Designing a minibinder for a Ligilactobacillus phosphoribosyltransferase domain-containing protein

Target sequence, possibly one domain of the full protein: MLYNKALYVYQNDLMKSYFERYKFLGDYYLRKVFQREFEHFIYRNFPAKEWQYVPIPVSKQTFAVRKFNQVTGLVEHLPLKQYLSVKSETKEIQSHKNRFERLNTTQLFSCDAKLNLQLSKILLIDDIYTTGTTLYHAQKLMQQAGAQEIRSVTLAR

Starting binder, 67 residues: MTSDEFLDFLARSVREEDSPREALELLRAIKEFLRELGLDSEALEEAYEKFSEMEEELEEEVEEEER

The two are predicted to dock like this:
């Protein structure tokens, strides 16, 4: 499985309620509380001179309602690489996929087919690590693009 | 982290914000968060009052900075 490092491993109900207000009720200013510590945690453990920072995207539908990506809001001062997009629910390009890829999973994300990440170290950034499924789908695309090493970091798990 | 520790963390985060304007907006968002929870404990009521005092101080700082 994909390596993951989280800033917070346990959180209280008040802290969870605070984050939920930010994420689901769209109170964008609330991000600033976590932003400084999370950005510092990332820089300290995964220096920008060594790692490319790739945030997990939100769908167009989510963005239209929420007006922001909650992940990029937490790390807006980092040099982010927007390599990933959420797949359209109805769009599927099957002509370029082999049988193995179709049998393994329904891929959640897409990226530019010409993306070449050889010799790159990729840090995937998300807000909460639960089962790791979201990060696994992103990892597969970064591997297919040739990334040398892939790790992940989250605000909480 | 306990709820009291988280409330202290929120207060510290406001004071560490470099821009008085941004600190004020963050503080107002925090106060609204606390108010919508219902202020149903002594700790939450005390925190809300503390943040109200901080808000008055920040409003003065913002006025001085923007003059």
């Amino acid at each position: 499985m994909l390596y993951n490092k989280a800033l917070y491993v346990y959180q209280n109900d008040l802290m969870k309620s605070y984050f939920e207000r930010y994420k689901f009720l769209g109170d964008y200013y609330l991000r600033k509380v976590f932003q400084r510590e999370f950005e510092h945690f990332i820089y300290r453990n995964f220096p920008a001179k060594e790692w490319q920072y790739v945030p997990i995207p939100v769908s167009k539908q989510t963005f239209a309602v929420r007006k922001f990506n909650q992940v990029t809001g937490l790390v807006e001062h980092l040099p982010l690489k927007q390599y990933l997009s959420v797949k359209s629910e109805t769009k599927e390009i099957q002509s370029h996929k082999n049988r193995f890829e179709r049998l393994n999973t329904t891929q959640l994300f897409s990226c530019d087919a010409k993306l070449n990440l050889q010799l790159s170290k990729i840090l995937l950034i998300d807000d909460i690590y639960t089962t790791g499924t979201t990060l696994y789908h992103a990892q597969k695309l970064m591997q297919q693009a040739g990334a040398q090493e892939i790790r992940s970091v989250t605000l909480a798990r | 982290m306990t709820s009291d520790e988280f409330l202290d963390f929120l207060a510290r985060s406001v004071r560490e914000e470099d821009s008085p304007r941004e600190a004020l907006e963050l503080l107002r968002a925090i106060k609204e968060f606390l108010r919508e929870l219902g202020l149903d404990s002594e700790a939450l009521e005390e925190a809300y009052e503390k943040f109200s005092e901080m808000e008055e101080e920040l409003e003065e700082e913002v006025e001085e900075e923007e003059r």

The site is a mostly helical surface of the target. Its Leu14, Met15, Tyr18, Leu30, Val33 and Phe34 offer hydrophobic packing, with the charged Arg21, Lys32 and Glu37 nearby. The binder meets it mainly through its first two helices. Every structure and binding effect described here is computed; none has been measured. Mutations are always in the binder, and each trial is compared with the running best, which begins as the starting design.

Trial 1. Q: What happens with Phe9Leu + Glu32Gln, in helices 1 and 2? A: Predicted binding is stronger, and both mutations are carried forward. Leu9 keeps the phenylalanine's packing on the target's Val33 and Phe34 but no longer reaches its Glu37. Gln32 rests against the target's Arg21, which the glutamate only grazed. Elsewhere the binder gains contacts with the target's Tyr8 and Arg36 and loses those with its Met15 and Tyr18. The smaller leucine may let the helices settle differently, but neither mutation can be credited alone.

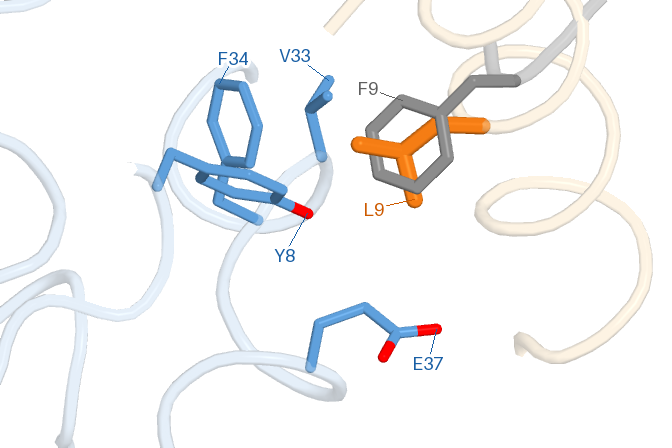
Phe9Leu beside the target's Tyr8, Val33, Phe34 and Glu37, with the old side chain gray, the new one orange and target residues blue. In every panel, a dashed line is a polar contact in that particular model; some don't hold up in repeat predictions, and the text doesn't count them.

Trial 2. Q: How does Glu36Asp, which shortens an acid in helix 2, fare? A: It is favored by the calculation and joins the running best. Aspartate keeps the salt bridge that glutamate made with the target's Arg21. Among other shifts, the binder's Thr2 gains a backbone hydrogen bond to the target's Asn12, and packing on the target's Met15 and Tyr18 returns. Since the bridge exists either way, the gain may come from these wider adjustments.

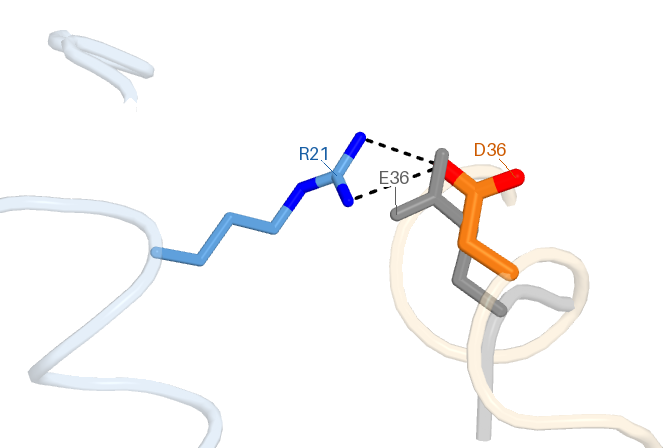
Glu36Asp with the target's Arg21.

Trial 3. Q: What follows when Phe33Met replaces a ring in helix 2 with a flexible chain? A: Predicted binding is stronger, so Met33 stays. The phenylalanine lay against the target's Leu14, Ser17, Tyr18 and Arg21. Methionine gives up Leu14, keeps the others and adds a backbone hydrogen bond with Ser17. A nonaromatic side chain may fit this partly polar patch more easily than a rigid ring.

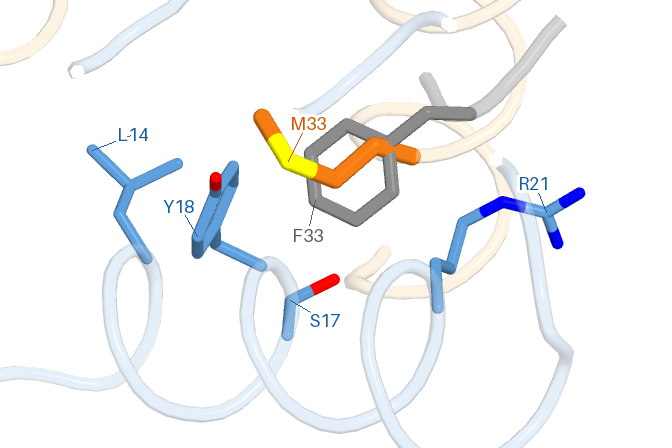
Phe33Met among the target's Leu14, Ser17, Tyr18 and Arg21.

Trial 4. Q: What does Ala29Ser, adding a hydroxyl to helix 2, do? A: The calculation favors it, and it enters the running best. Serine retains alanine's packing on the target's Leu30 and forms a hydrogen bond to its Asp27. The binder's Leu26 now also touches that leucine. The likely advantage is a polar partner for the aspartate at very little cost in space.

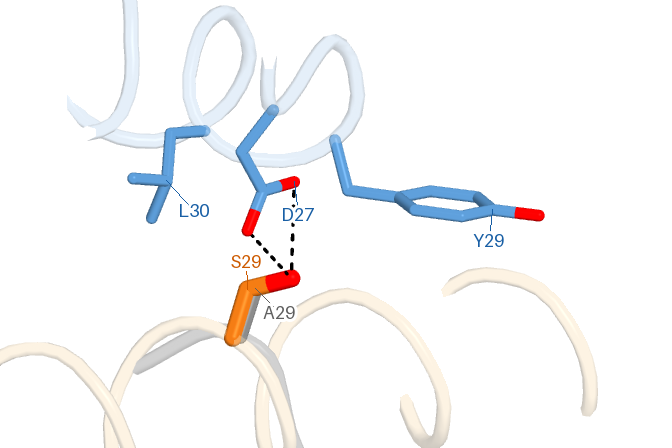
Ala29Ser near the target's Asp27, Tyr29 and Leu30.

Trial 5. Q: How do methionines in helices 1 and 2 perform in Leu10Met + Leu37Met? A: Predicted binding is about the same, and neither is kept. Met10 packs on the target's Val33, and Met37 on its Asp13, Leu14 and Ser17, just as the leucines do. Similar size and hydrophobicity probably make the exchange easy, although opposing effects could be hidden within the pair.

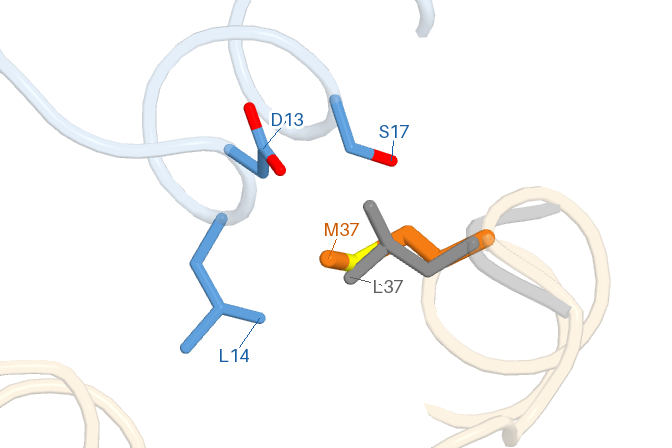
Leu37Met with the target's Asp13, Leu14 and Ser17.

Trial 6. Q: What is the effect of Glu25Val in helix 2? A: It is heavily disfavored by the calculation, so Glu25 remains. Both side chains pack on the target's Tyr29, and the contacts alone do not explain the drop. Valine is short, nonpolar and branched next to the backbone, so it may cover the ring less well or suit the helix poorly.

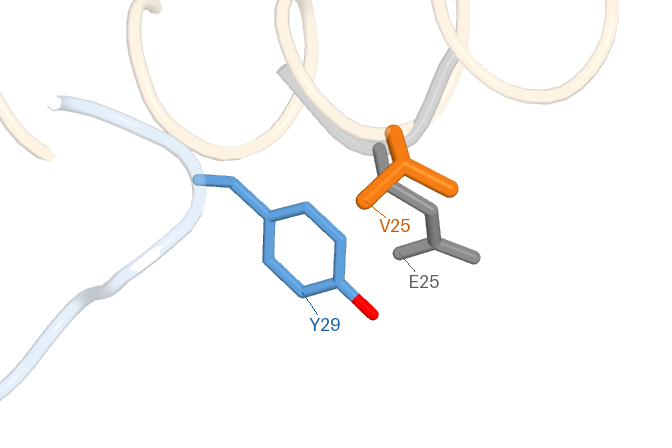
Glu25Val beside the target's Tyr29.

Trial 7. Q: What happens when Phe6Leu removes a ring from helix 1? A: Predicted binding hardly moves, and the running best keeps Phe6. Leucine reaches the same target residues, Leu14, Met15 and Phe34, although the binder's Met1 slips off that phenylalanine. This patch seems to accept a sizeable hydrophobic side chain whether or not it is aromatic.

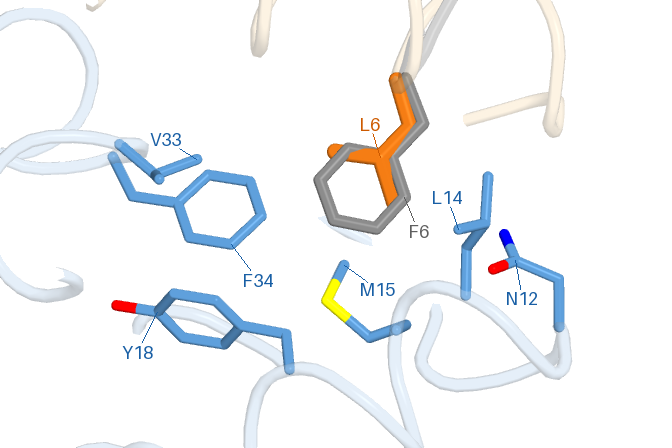
Phe6Leu with the target's Asn12, Leu14, Met15, Tyr18, Val33 and Phe34.

Trial 8. Q: How does Glu16Asp, a shorter acid in helix 1, compare? A: The calculation has no real preference, so Glu16 stays. Aspartate preserves the packing and salt bridge with the target's Arg36 but loses the backbone hydrogen bond to it. That bond appears dispensable while the opposite charges remain paired.

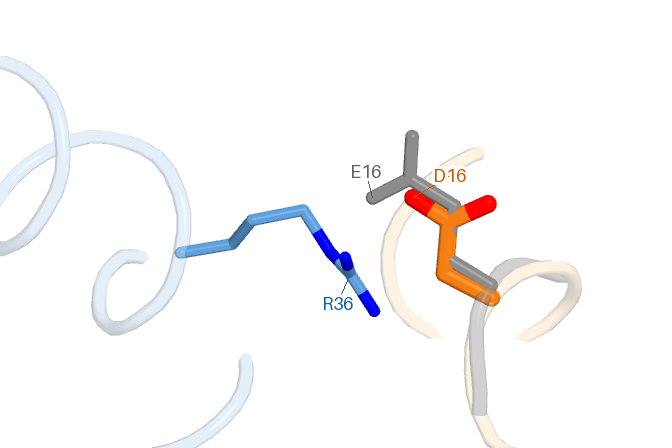
Glu16Asp with the target's Arg36.

Trial 9. Q: What does Glu25Gln, turning an acid into an amide, do? A: Predicted binding is essentially unchanged, and the mutation is not adopted. Glutamine lies against the target's Tyr29 as glutamate does. Taken with the valine result, this suggests that position 25 benefits from a long, polar side chain that suits a helix, with the charge itself optional.

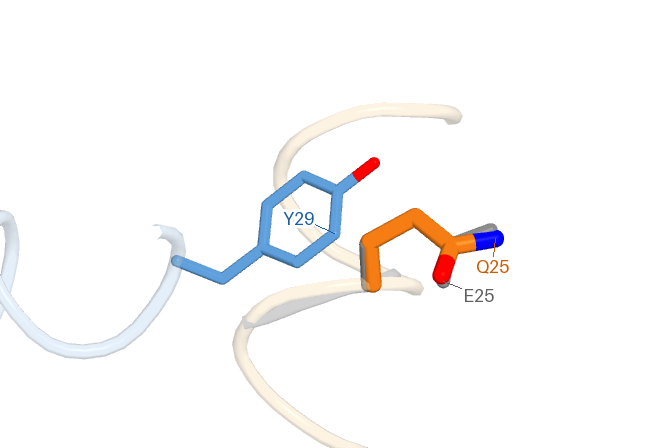
Glu25Gln beside the target's Tyr29.

Trial 10. Q: What happens when Phe6Leu + Glu25Gln are made together? A: Predicted binding stays level, leaving the running best as it is. Leu6 still packs on the target's Leu14, Met15 and Phe34, and Gln25 on its Tyr29. The binder's Met33 picks up the target's Leu14, while its Met1 again loses the target's Phe34. These individually neutral mutations show no sign of reinforcing each other.

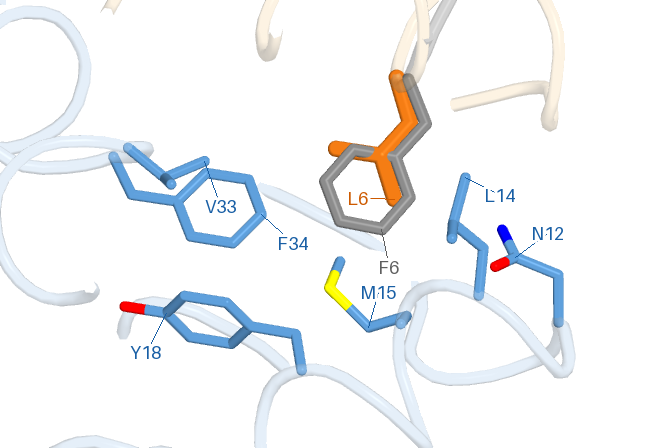
Phe6Leu with the target's Asn12, Leu14, Met15, Tyr18, Val33 and Phe34.

Trial 11. Q: How does Glu17Trp + Ser29His, placing rings in the loop after helix 1 and in helix 2, fare? A: Predicted binding is much weaker, and both are discarded. Trp17 merely packs on the target's Lys32, where glutamate formed a salt bridge. His29 still hydrogen-bonds to the target's Asp27, but packs on Asp27 and Tyr29 instead of Leu30. The binder also loses its Met33 hydrogen bond and its Leu37 packing with the target's Ser17. The lost charge, the added bulk or both could be responsible.

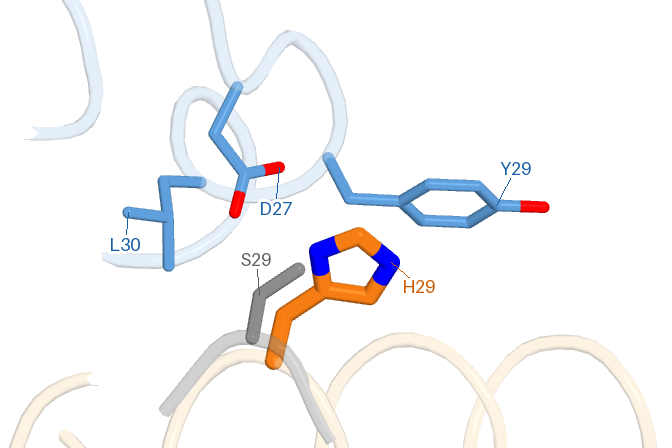
Ser29His near the target's Asp27, Tyr29 and Leu30.

Trial 12. Q: What comes of Met33Leu in helix 2? A: There is little change in predicted binding, and Met33 is retained. Leucine packs on the target's Ser17, Tyr18 and Arg21 without the backbone hydrogen bond, while helix 1 sheds some contact with the target's Leu14 and Met15. The earlier gain over phenylalanine therefore probably owes more to side-chain shape than to that bond.

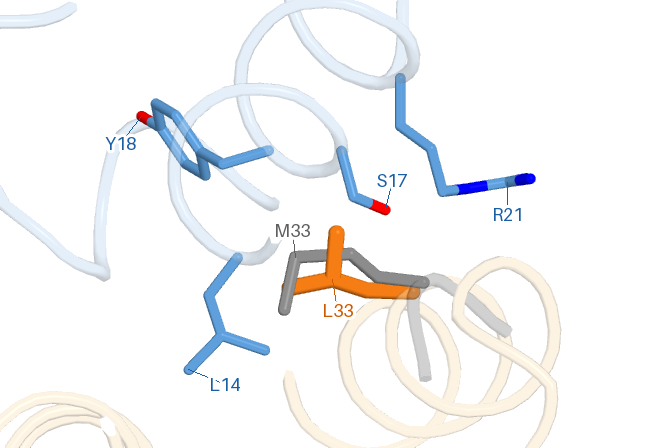
Met33Leu among the target's Leu14, Ser17, Tyr18 and Arg21.

Trial 13. Q: What does Glu17Tyr do in the loop? A: It is disfavored by the calculation and is dropped. Tyrosine touches the target's Lys32 but cannot replace glutamate's salt bridge. The binder's Leu26 also leaves that lysine, and its Ile30 leaves the target's Val33. With only one mutation involved, this is clearer evidence that an acid suits position 17 better than a ring does.

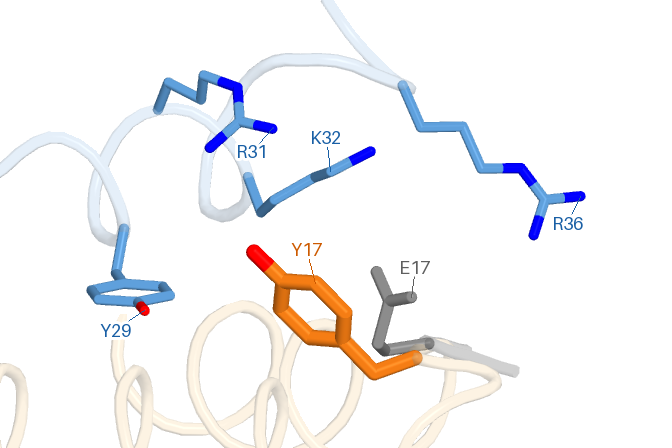
Glu17Tyr with the target's Tyr29, Arg31, Lys32 and Arg36.

Trial 14. Q: How does Leu10Lys in helix 1 compare? A: Predicted binding is far weaker, so Leu10 remains. Lysine still packs on the target's Val33, but the start of the binder loosens: Met1 loses its backbone hydrogen bond to the target's Asn12, and Phe6 and Leu7 lose the target's Met15 and Leu14, respectively. Methionine was tolerated here in a paired trial, so the likely cost is a charge in hydrophobic surroundings.

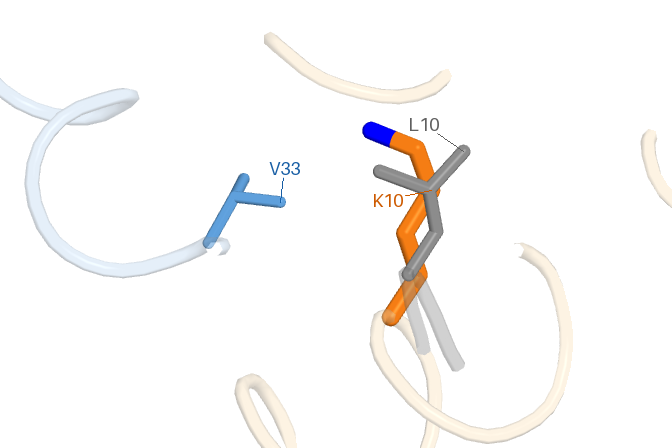
Leu10Lys beside the target's Val33.

Trial 15. Q: What happens when Asp36Glu restores the original acid? A: The calculation rates the two about equally, and Asp36 is kept. Glutamate maintains the salt bridge with the target's Arg21 and also packs on it, while the binder's Met33 loses contact with that arginine. Aspartate's earlier advantage may have depended on its neighbors, since positions 29 and 33 have changed in the meantime.

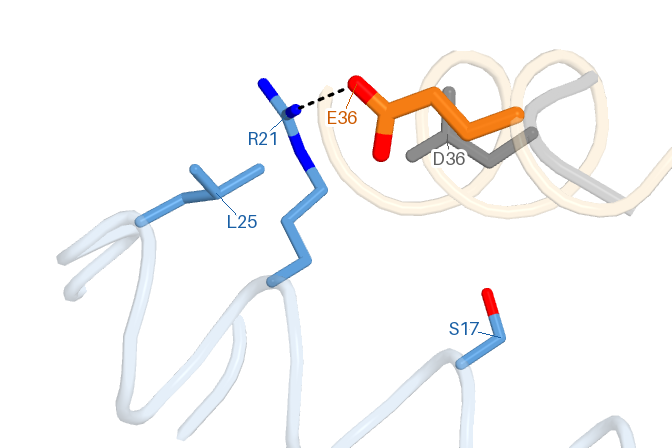
Asp36Glu with the target's Ser17, Arg21 and Leu25.

Trial 16. Q: What is the effect of Ser29Phe in helix 2? A: The calculation strongly disfavors it, and Ser29 stays. Phenylalanine packs on the target's Asp27, Tyr29 and Leu30 but cannot make serine's hydrogen bond to the aspartate. As in the histidine trial, the binder's Met33 loses its bond with the target's Ser17. Alanine also lacked a hydroxyl, so the size of this drop suggests that bulk contributes, perhaps by nudging helix 2 out of position.

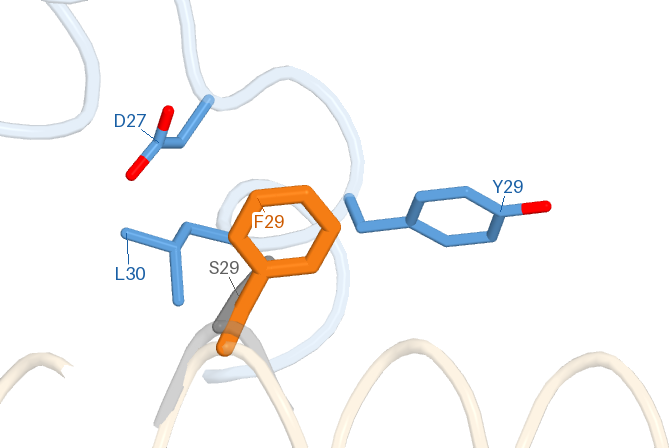
Ser29Phe near the target's Asp27, Tyr29 and Leu30.

The best design overall is the one reached in trial 4, carrying Phe9Leu + Ala29Ser + Glu32Gln + Phe33Met + Glu36Asp. Its predicted binding is much stronger than the starting design's, and its interface is modelled with confidence.

Final binder: MTSDEFLDLLARSVREEDSPREALELLRSIKQMLRDLGLDSEALEEAYEKFSEMEEELEEEVEEEER

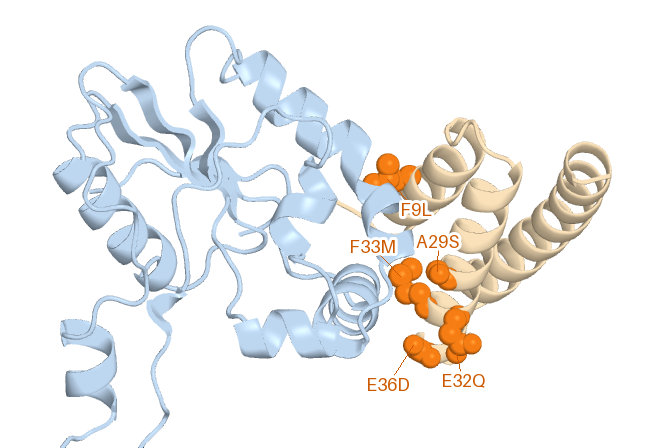
The whole final complex, with the target pale blue, the binder pale orange and the side chains that differ from the start as orange spheres.

For this target, the predictions favor a hydrophobic face on helix 1, with binder positions 6, 7, 9 and 10 covering the target's Leu14, Met15, Val33 and Phe34. Phenylalanine or leucine serves at 6, and leucine, or possibly methionine, at 10. On helix 2 they favor methionine or leucine at 33, against the target's Ser17, Tyr18 and Arg21, and a small serine at 29, which bonds to the target's Asp27 while touching its Leu30. Leu9 and Gln32 are supported only as a pair.

Around this core, the favored design has acids at binder positions 16, 17 and 36, facing the target's Arg36, Lys32 and Arg21, respectively. Either acid serves at 16 and, in the final setting, at 36. Glutamate or glutamine suits position 25, against the target's Tyr29. The predictions argue against lysine at 10, valine at 25 and aromatic rings at 17, 29 and 33, even though all of these still touch the target.